# Side-chain requirements of a minibinder against a bacterial TIM barrel protein

The target was a bacterial xylose isomerase-like TIM barrel domain-containing protein with the sequence: MLTLSTDTLKGYSLDRIFRFAKELEIDGIDLAIDLKQYDTLSADYLIELKEKYKLPITSIQTPSVSSINTVLSAIELAKKINCRIIIVQPPKLLNHKYASWLKKKVPLIRKKESISIALENAPNKTYLGFIPEYTMNNLNELKNFKHACLDTTRVAQRKEDLIRVYTVLKDYLVHIHLSNMYRNKSYYLPQTGVLPMESFLAKLKQENYKGAISIKVNPKHIEAEDAEKAKTNLKDIKKFYEKYFINS

The starting design was a 65-residue minibinder with the sequence: MLEAADRQPDAFLRRFAHDDELVRLFLRYFVRTDPQVDRFYRRGFTLDEFRFYLKHYVLWTAARR

Predicted structure:
């Protein structure tokens, strides 16, 4: 199924983002929590938007720097709104408590709550050329977390092969953040850039990928300041997805 | 004004939300004081969408007490 990350239309209210998704016949909402926006935190508001637009919230993204507290808050929100997928970021290097909690407690929470908690590939930044910014972020560690989210721009940023990364993660992949990298612009339109997006979508179809594929692009690359241009760009992304995933 | 909403949110919402003129006054206030609401408004946030947003803002802030 095709979903829309609320980050793709950052600057619009959630009411408007749901409206765009409904008008474009997108299957659901991939909610990005923003601690500065009460509306991303309010279960009651989110439930009423789901009912108003007849659209599910299929996934919740924790804030860009994840912690035990932000993941626990996302779990409580997910329970209240009947969302079954939470996407979390790998620990920062020195956050040993969060890393240990992910390894020891998350498997128990998944079973208790019937919620998939998936680890997303983070940027591969280093301090002083050899000290990684994140732990639990190599492909084997992402695989061993048993529930994975794949961000395709981060694959390009990490200078990895998209098809190879997919092949390593495929048995545990529950969510994809779909975007490309074009002339060093991150989170560009999926159809344009250095990643072999056509082949990737065709391979997902061939191997019967059942998870969500979420449009997660930078708002400026869809010209989000103009609602009609944003809708046109999102419709073009949807046509690209349909061509290579649905009709391939 | 928002202090009364914290104490009795349902009474506050009944008093203000059904009066379009008062809802407009709140919208003008939030557009001036909250950059997020200003951005929403510039991108087409209607009075009815704001009424809905205000309802849940009041309920959410009251619950945090």
């Amino acid at each position: 199924m095709l979903t829309l990350s609320t980050d793709t239309l950052k600057g619009y209210s959630l009411d408007r983002i749901f409206r765009f998704a409904k008008e474009l016949e997108i299957d659901g909402i991939d909610l990005a929590i923003d601690l500065k926006q009460y509306d991303t935190l309010s279960a009651d508001y989110l439930i009423e938007l789901k009912e108003k637009y007849k659209l599910p919230i299929t996934s919740i993204q924790t804030p860009s720097v994840s912690s035990i507290n932000t993941v626990l808050s996302a779990i409580e929100l997910a329970k209240k709104i009947n969302c079954r997928i939470i996407i979390v970021q790998p620990p920062k290097l020195l956050n040993h408590k969060y890393a240990s909690w992910l390894k020891k407690k998350v498997p128990l929470i998944r079973k208790k709550e019937s919620i998939s908690i998936a680890l997303e590939n983070a940027p591969n930044k280093t301090y002083l050329g050899f000290i990684p910014e994140y732990t639990m972020n190599n492909l084997n560690e992402l695989k061993n977390f048993k529930h994975a989210c794949l961000d395709t721009t981060r694959v390009a940023q990490r200078k990895e092969d998209l098809i190879r990364v997919y092949t390593v993660l495929k048995d545990y992949l529950v969510h994809i953040h779909l975007s490309n990298m074009y002339r060093n612009k991150s989170y560009y339109l999926p159809q344009t850039g250095v990643l072999p997006m056509e082949s990737f979508l065709a391979k997902l179809k061939q191997e019967n990928y059942k998870g969500a594929i979420s449009i997660k692009v930078n708002p400026k690359h869809i010209e989000a300041e103009d609602a009609e241009k944003a809708k046109t760009n999102l419709k073009d992304i949807k046509k690209f997805y349909e061509k290579y995933f649905i009709n391939s | 004004m928002l202090e009364a909403a914290d104490r009795q949110p349902d009474a506050f919402l009944r008093r203000f939300a059904h009066d379009d003129e008062l809802v407009r006054l709140f919208l003008r206030y939030f557009v001036r004081t909250d950059p997020q609401v200003d951005r929403f408004y510039r991108r087409g946030f209607t009075l009815d969408e704001f009424r809905f947003y205000l309802k849940h803002y009041v309920l959410w802030t009251a619950a945090r007490r």

The site on the target combined a loop running from K10 to S13, the charged helical residues D15, R16 and R19, and a largely helical surface bearing Y38, D39, Y45 and E48. The binder faced it with its fourth and fifth helices and the loop between them. All structures and outcomes described here were computational predictions, not laboratory measurements.

## 1. G to Y at position 44

Binder G44, in the connecting loop, hydrogen-bonded through its backbone to target R16. After its mutation to Y, predicted engagement of the target waned sharply, and the starting sequence remained the working design. The variant could not be placed reliably. The loop may need a backbone conformation that suits glycine, or may lack room for a ring.

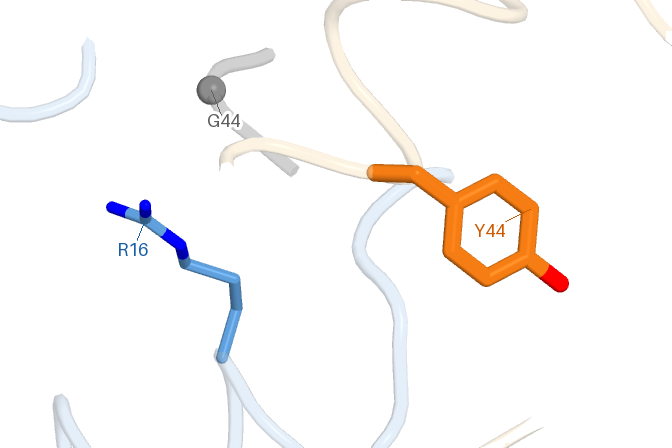
G to Y at position 44, overlaid on the earlier pose, with the old residue in gray, the new one in orange and target R16 in blue. Each close-up shows one of several predicted models, with close polar atoms joined by dashes; only those that persist from model to model count as bonds in the text.

## 2. F to R at position 52

In helix 5, binder F52 rested against target Y45, E48 and L49. With R in its place, predicted affinity was far higher, and this variant became the working design. R52 kept the contact with target Y45 and formed salt bridges to D15 and E48. Pairing with these acids probably outweighed both the nearby positive charge of target K52 and the loss of the bridge from binder E49 to target R19.

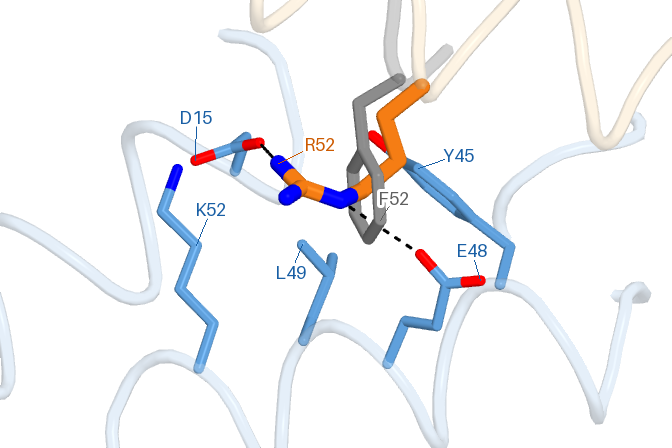
F to R at position 52, with target D15, Y45, E48, L49 and K52.

## 3. L to V at position 13

Binder L13, in helix 2, made no persistent contact with the target. Shortening it to V brought a predicted affinity gain, and the mutation was carried forward. V13 made no lasting contact either, so the interface did not explain the result.

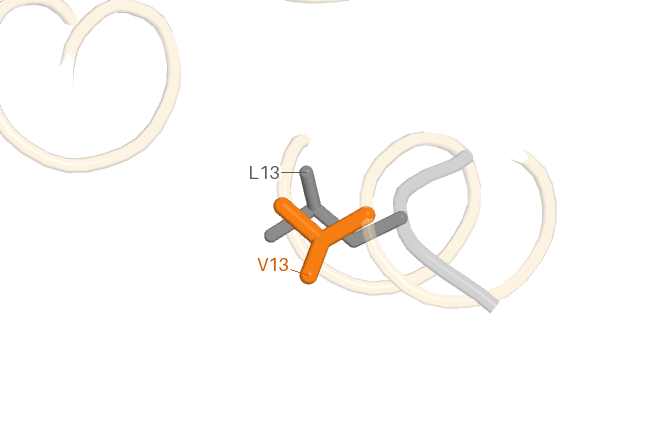
L to V at position 13, with no target residue near enough to show.

## 4. H to I at position 56

Binder H56, in helix 5, lay among target Y38, D44, Y45 and E48 and hydrogen-bonded to E48. With I substituted, predicted binding was reduced, and H was retained. I56 touched target Y38, D39, S42 and Y45 but could not supply the hydrogen bond, a plausible cause of the decline. Other contacts also shifted, with binder Q36 turning from target Q37 to D34 and binder E49 no longer resting on target D15.

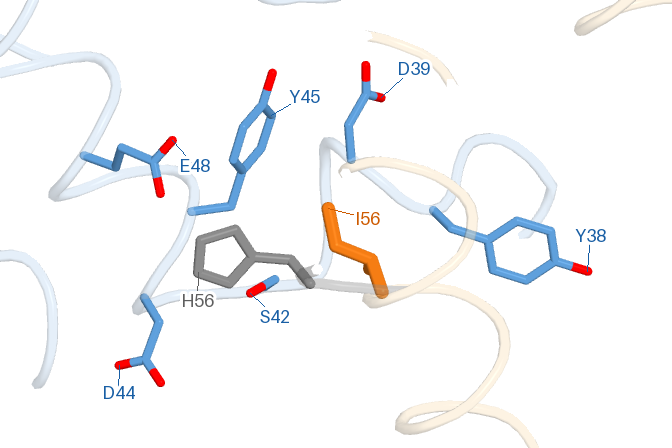
H to I at position 56, with target Y38, D39, S42, D44, Y45 and E48.

## 5. H to L at position 56

The same histidine, the hydrogen-bonding partner of target E48, was next mutated to L. Modelled engagement waned relative to the working design, which was kept. L56 met target Y38, D39 and Y45, and binder Q36 and E49 shifted as before. Since differently branched aliphatic residues both fell short, the polar ring of histidine seemed better suited to this partly acidic surface.

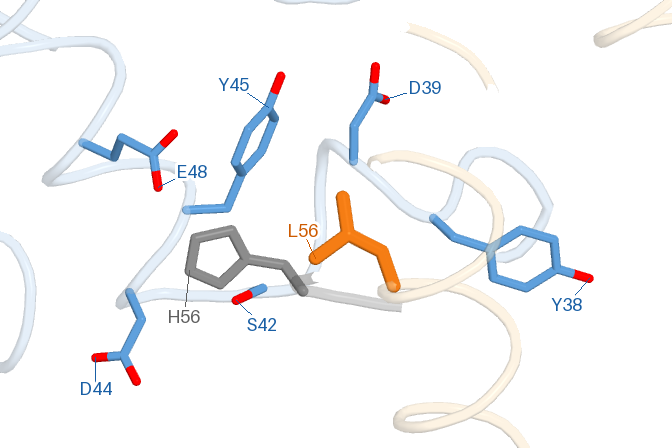
H to L at position 56, with target Y38, D39, S42, D44, Y45 and E48.

## 6. V to A at position 13

Binder V13, which had no stable partner on the target, was trimmed to A. Computed affinity appeared about the same, and V stayed in the working design. A13 likewise found no partner. The salt bridge from binder R52 to target D15 disappeared without evident cost, suggesting that it was dispensable in this setting.

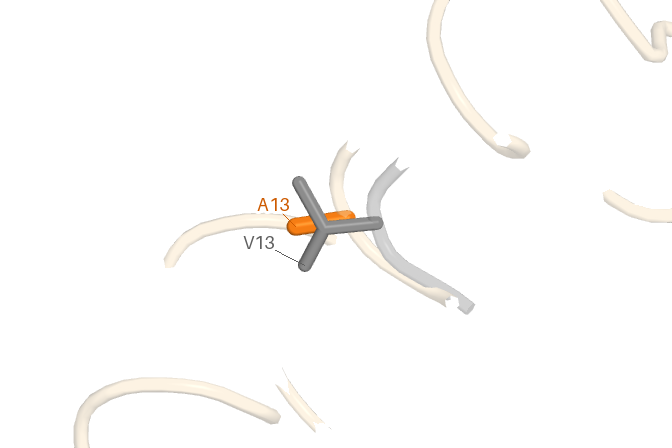
V to A at position 13, with no target residue near enough to show.

## 7. F to Q at position 45

Binder F45, in the connecting loop, leaned on target S13. Mutation to Q produced a large predicted affinity loss and was discarded. No dependable bound arrangement emerged. A flexible polar amide may have been a poor substitute for hydrophobic bulk that supported the loop against the target.

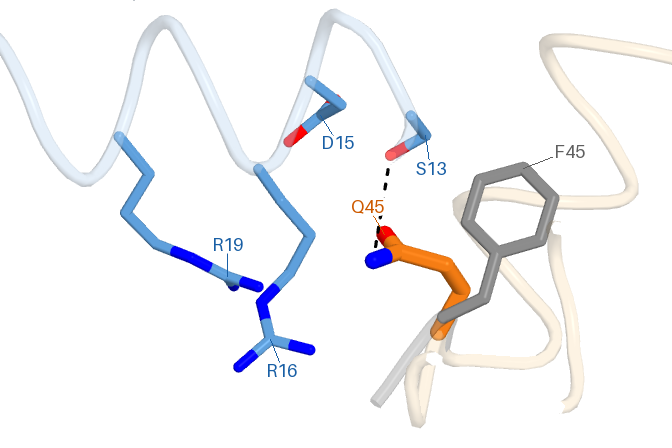
F to Q at position 45, with target S13, D15, R16 and R19.

## 8. F to W at position 45 and H to W at position 56

This variant placed W at both binder F45, beside target S13, and binder H56, which contacted target Y38, D44, Y45 and E48. With both mutations applied, predicted binding was greatly reduced, and neither was kept. The binder's placement became uncertain. Either indole might have been too bulky, but their effects could not be separated.

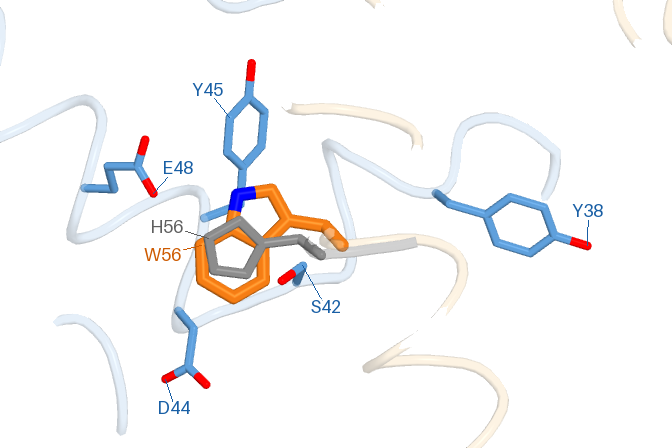
H to W at position 56, with target Y38, S42, D44, Y45 and E48.

## 9. Y to F at position 57

Binder Y57, in helix 5, lay against target Y38 and hydrogen-bonded to it through the backbone. When mutation to F removed the hydroxyl, predicted engagement weakened, so Y was retained. F57 preserved both interactions, leaving the decline unexplained by the contacts.

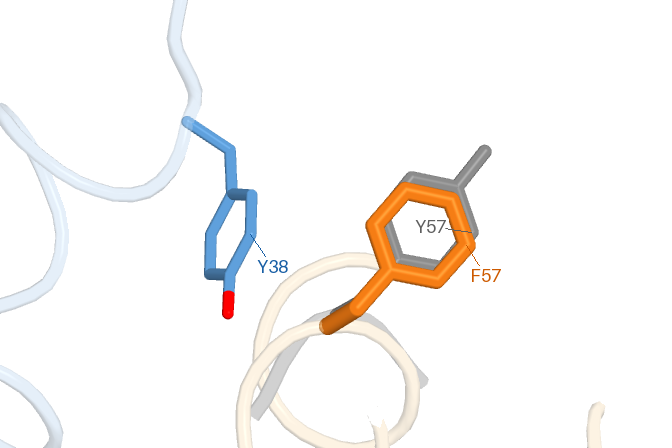
Y to F at position 57, with target Y38.

## 10. F to P at position 40

Binder F40, in helix 4, covered target G11, Y12 and S13. The P variant's computed affinity was far lower than that of the working design, and it was set aside. No convincing complex was obtained. Proline removes both the aromatic surface and a backbone hydrogen-bond donor, so lost packing and a distorted helix could each have contributed.

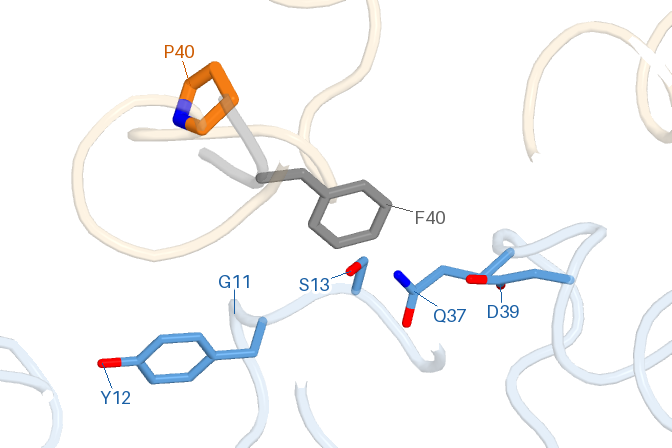
F to P at position 40, with target G11, Y12, S13, Q37 and D39.

## 11. F to V at position 45 and T to V at position 46

In the binder's loop, F45 contacted target S13, while T46 only grazed target R16. Mutating both to V gave a large predicted affinity loss, and the working design was unchanged. The variant had no well-defined position on the target. V45 may have been too small, or the hydroxyl of T46 may have helped shape the loop, but neither mutation was examined alone.

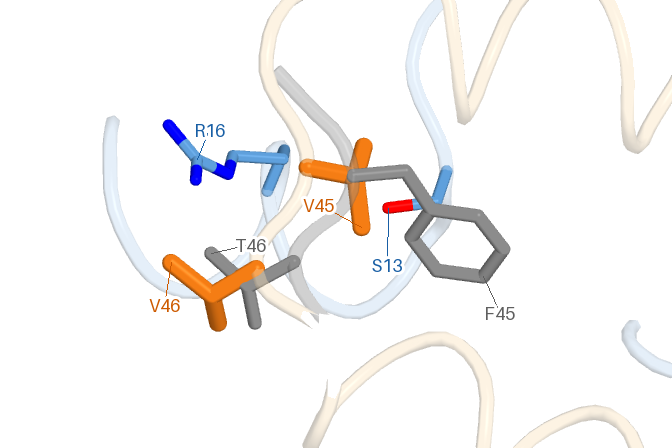
F to V at position 45 and T to V at position 46, overlaid on the earlier pose, with target S13 and R16.

## 12. Y to H at position 53

Binder Y53, in helix 5, sat against target Y38 and D39, and its backbone hydrogen-bonded to Y38. With H introduced, modelled binding was greatly reduced, and the mutation was rejected. The new contacts could not be assigned with confidence. The smaller, more polar ring perhaps failed to fill the space that tyrosine had occupied.

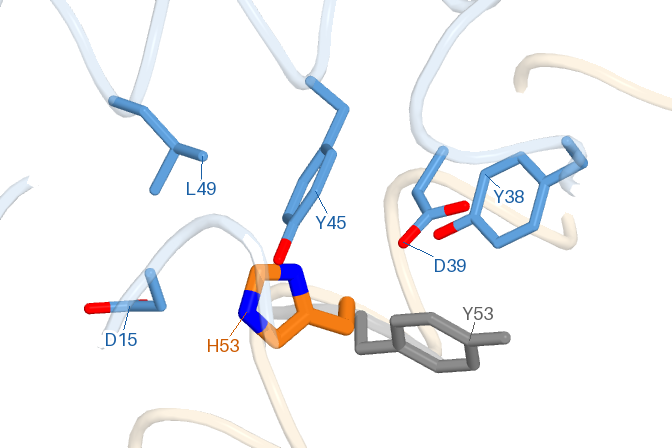
Y to H at position 53, overlaid on the earlier pose, with target D15, Y38, D39, Y45 and L49.

## 13. R to E at position 43

Binder R43, in helix 4, hydrogen-bonded to the backbone of target K10 and lay along G11, Y12 and E225. On mutation to E, predicted engagement fell steeply, and R was kept. No reliable binding mode remained. Glutamate cannot donate the same hydrogen bond, and its negative charge was probably unwelcome beside target E225.

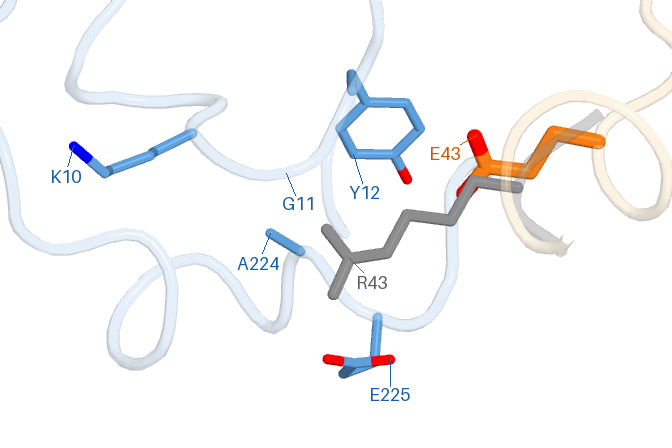
R to E at position 43, with target K10, G11, Y12, A224 and E225.

## 14. D to L at position 6 and F to I at position 45

Binder D6, in helix 1 and without lasting target contact, became L, while binder F45, against target S13, became I. Computed affinity was higher, and both mutations entered the working design. L6 had no regular target partner, and I45 only brushed target S13 and R16. Binder R43 gained a backbone hydrogen bond to target R16, while binder R52 lost its packing against target Y45. Isoleucine may have let the loop settle differently while remaining hydrophobic, but the gain could not be assigned to either mutation.

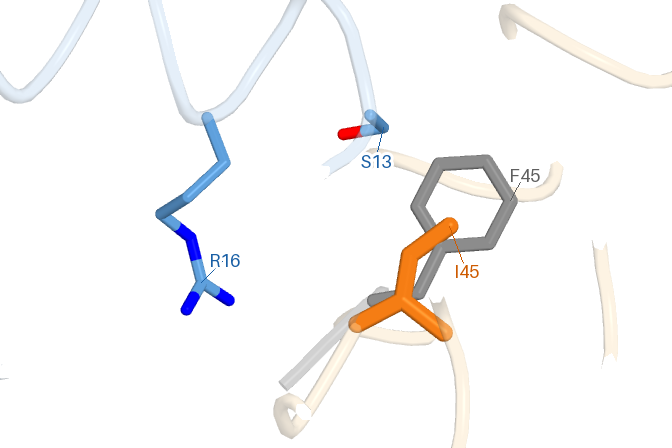
F to I at position 45, with target S13 and R16.

## 15. Q to N at position 36

Binder Q36, in helix 4, hydrogen-bonded to target Q37 and D39 and rested on Q37. Shortening it to N left predicted affinity near parity, and Q was retained. N36 still touched target Q37 but hydrogen-bonded to the backbone of target K36, an exchange that apparently compensated for the bonds lost.

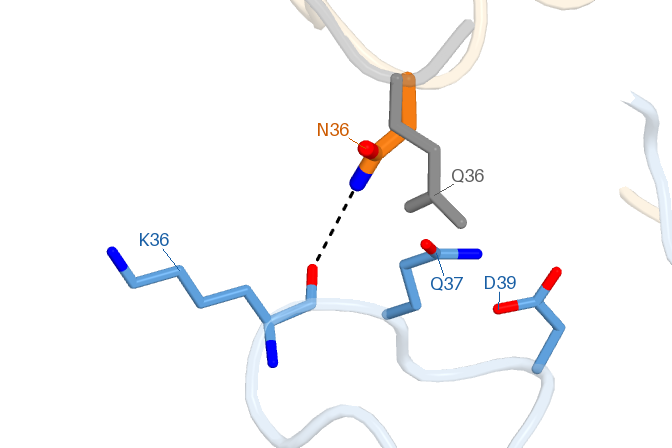
Q to N at position 36, with target K36, Q37 and D39.

## 16. G to W at position 44 and Y to R at position 53

Binder G44 and Y53 made backbone hydrogen bonds to target R16 and Y38, respectively, and the tyrosine also lay against target Y38 and D39. With W and R in their places, predicted binding was greatly reduced, and neither mutation was adopted. The complex could not be modelled with confidence. Loop strain and lost aromatic packing were both plausible, given the earlier single mutations at these positions.

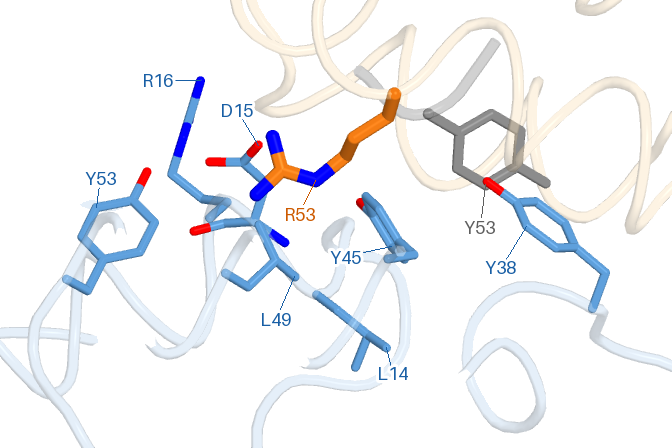
Y to R at position 53, overlaid on the earlier pose, with target residues including D15, R16, Y38 and Y45.

## The final design and the preferences of the site

Variant 14 was the best overall, with a confidently modelled interface and far higher predicted affinity than the starting design. It carried D to L at position 6, L to V at position 13, F to I at position 45 and F to R at position 52.

Its sequence was: MLEAALRQPDAFVRRFAHDDELVRLFLRYFVRTDPQVDRFYRRGITLDEFRRYLKHYVLWTAARR

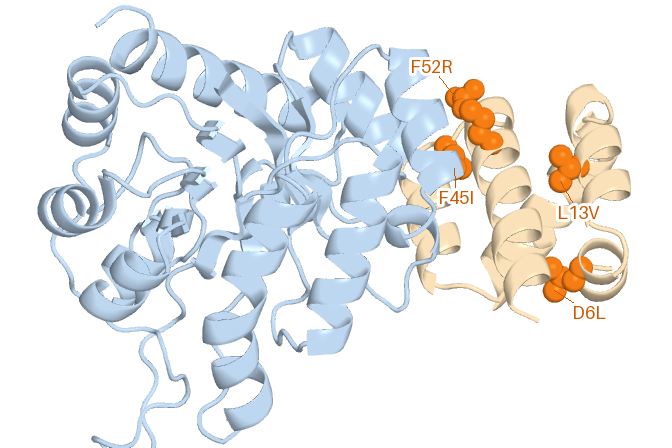
The final complex, with the target in pale blue, the binder in pale orange and the side chains that differ from the start as orange spheres.

In binder helix 5, the predictions favored R at position 52 near target D15 and E48, H at position 56 to hydrogen-bond with E48, and Y at positions 53 and 57 against target Y38. In helix 4, they favored aromatic F40 and basic R43 over the target loop around G11 and Y12, while position 36 accepted either amide. Binder E49 and K55 formed salt bridges to target R16 and E48, respectively, and binder W60 covered target Y38, L41 and S42, although these positions were never varied.

In the connecting loop, the predictions favored G at position 44 and a hydrophobic residue at position 45, either F or, together with L6, I. Away from the interface, V or A was preferred to L at position 13. The disfavored single mutations were P at position 40, E at 43, Y at 44, Q at 45, H at 53, I or L at 56 and F at 57. W and V at position 45 fared poorly but were tried only alongside other mutations. Overall, the modelled site rewarded matched charges and hydrogen bonds at its acidic residues, together with aromatic packing around Y12 and Y38.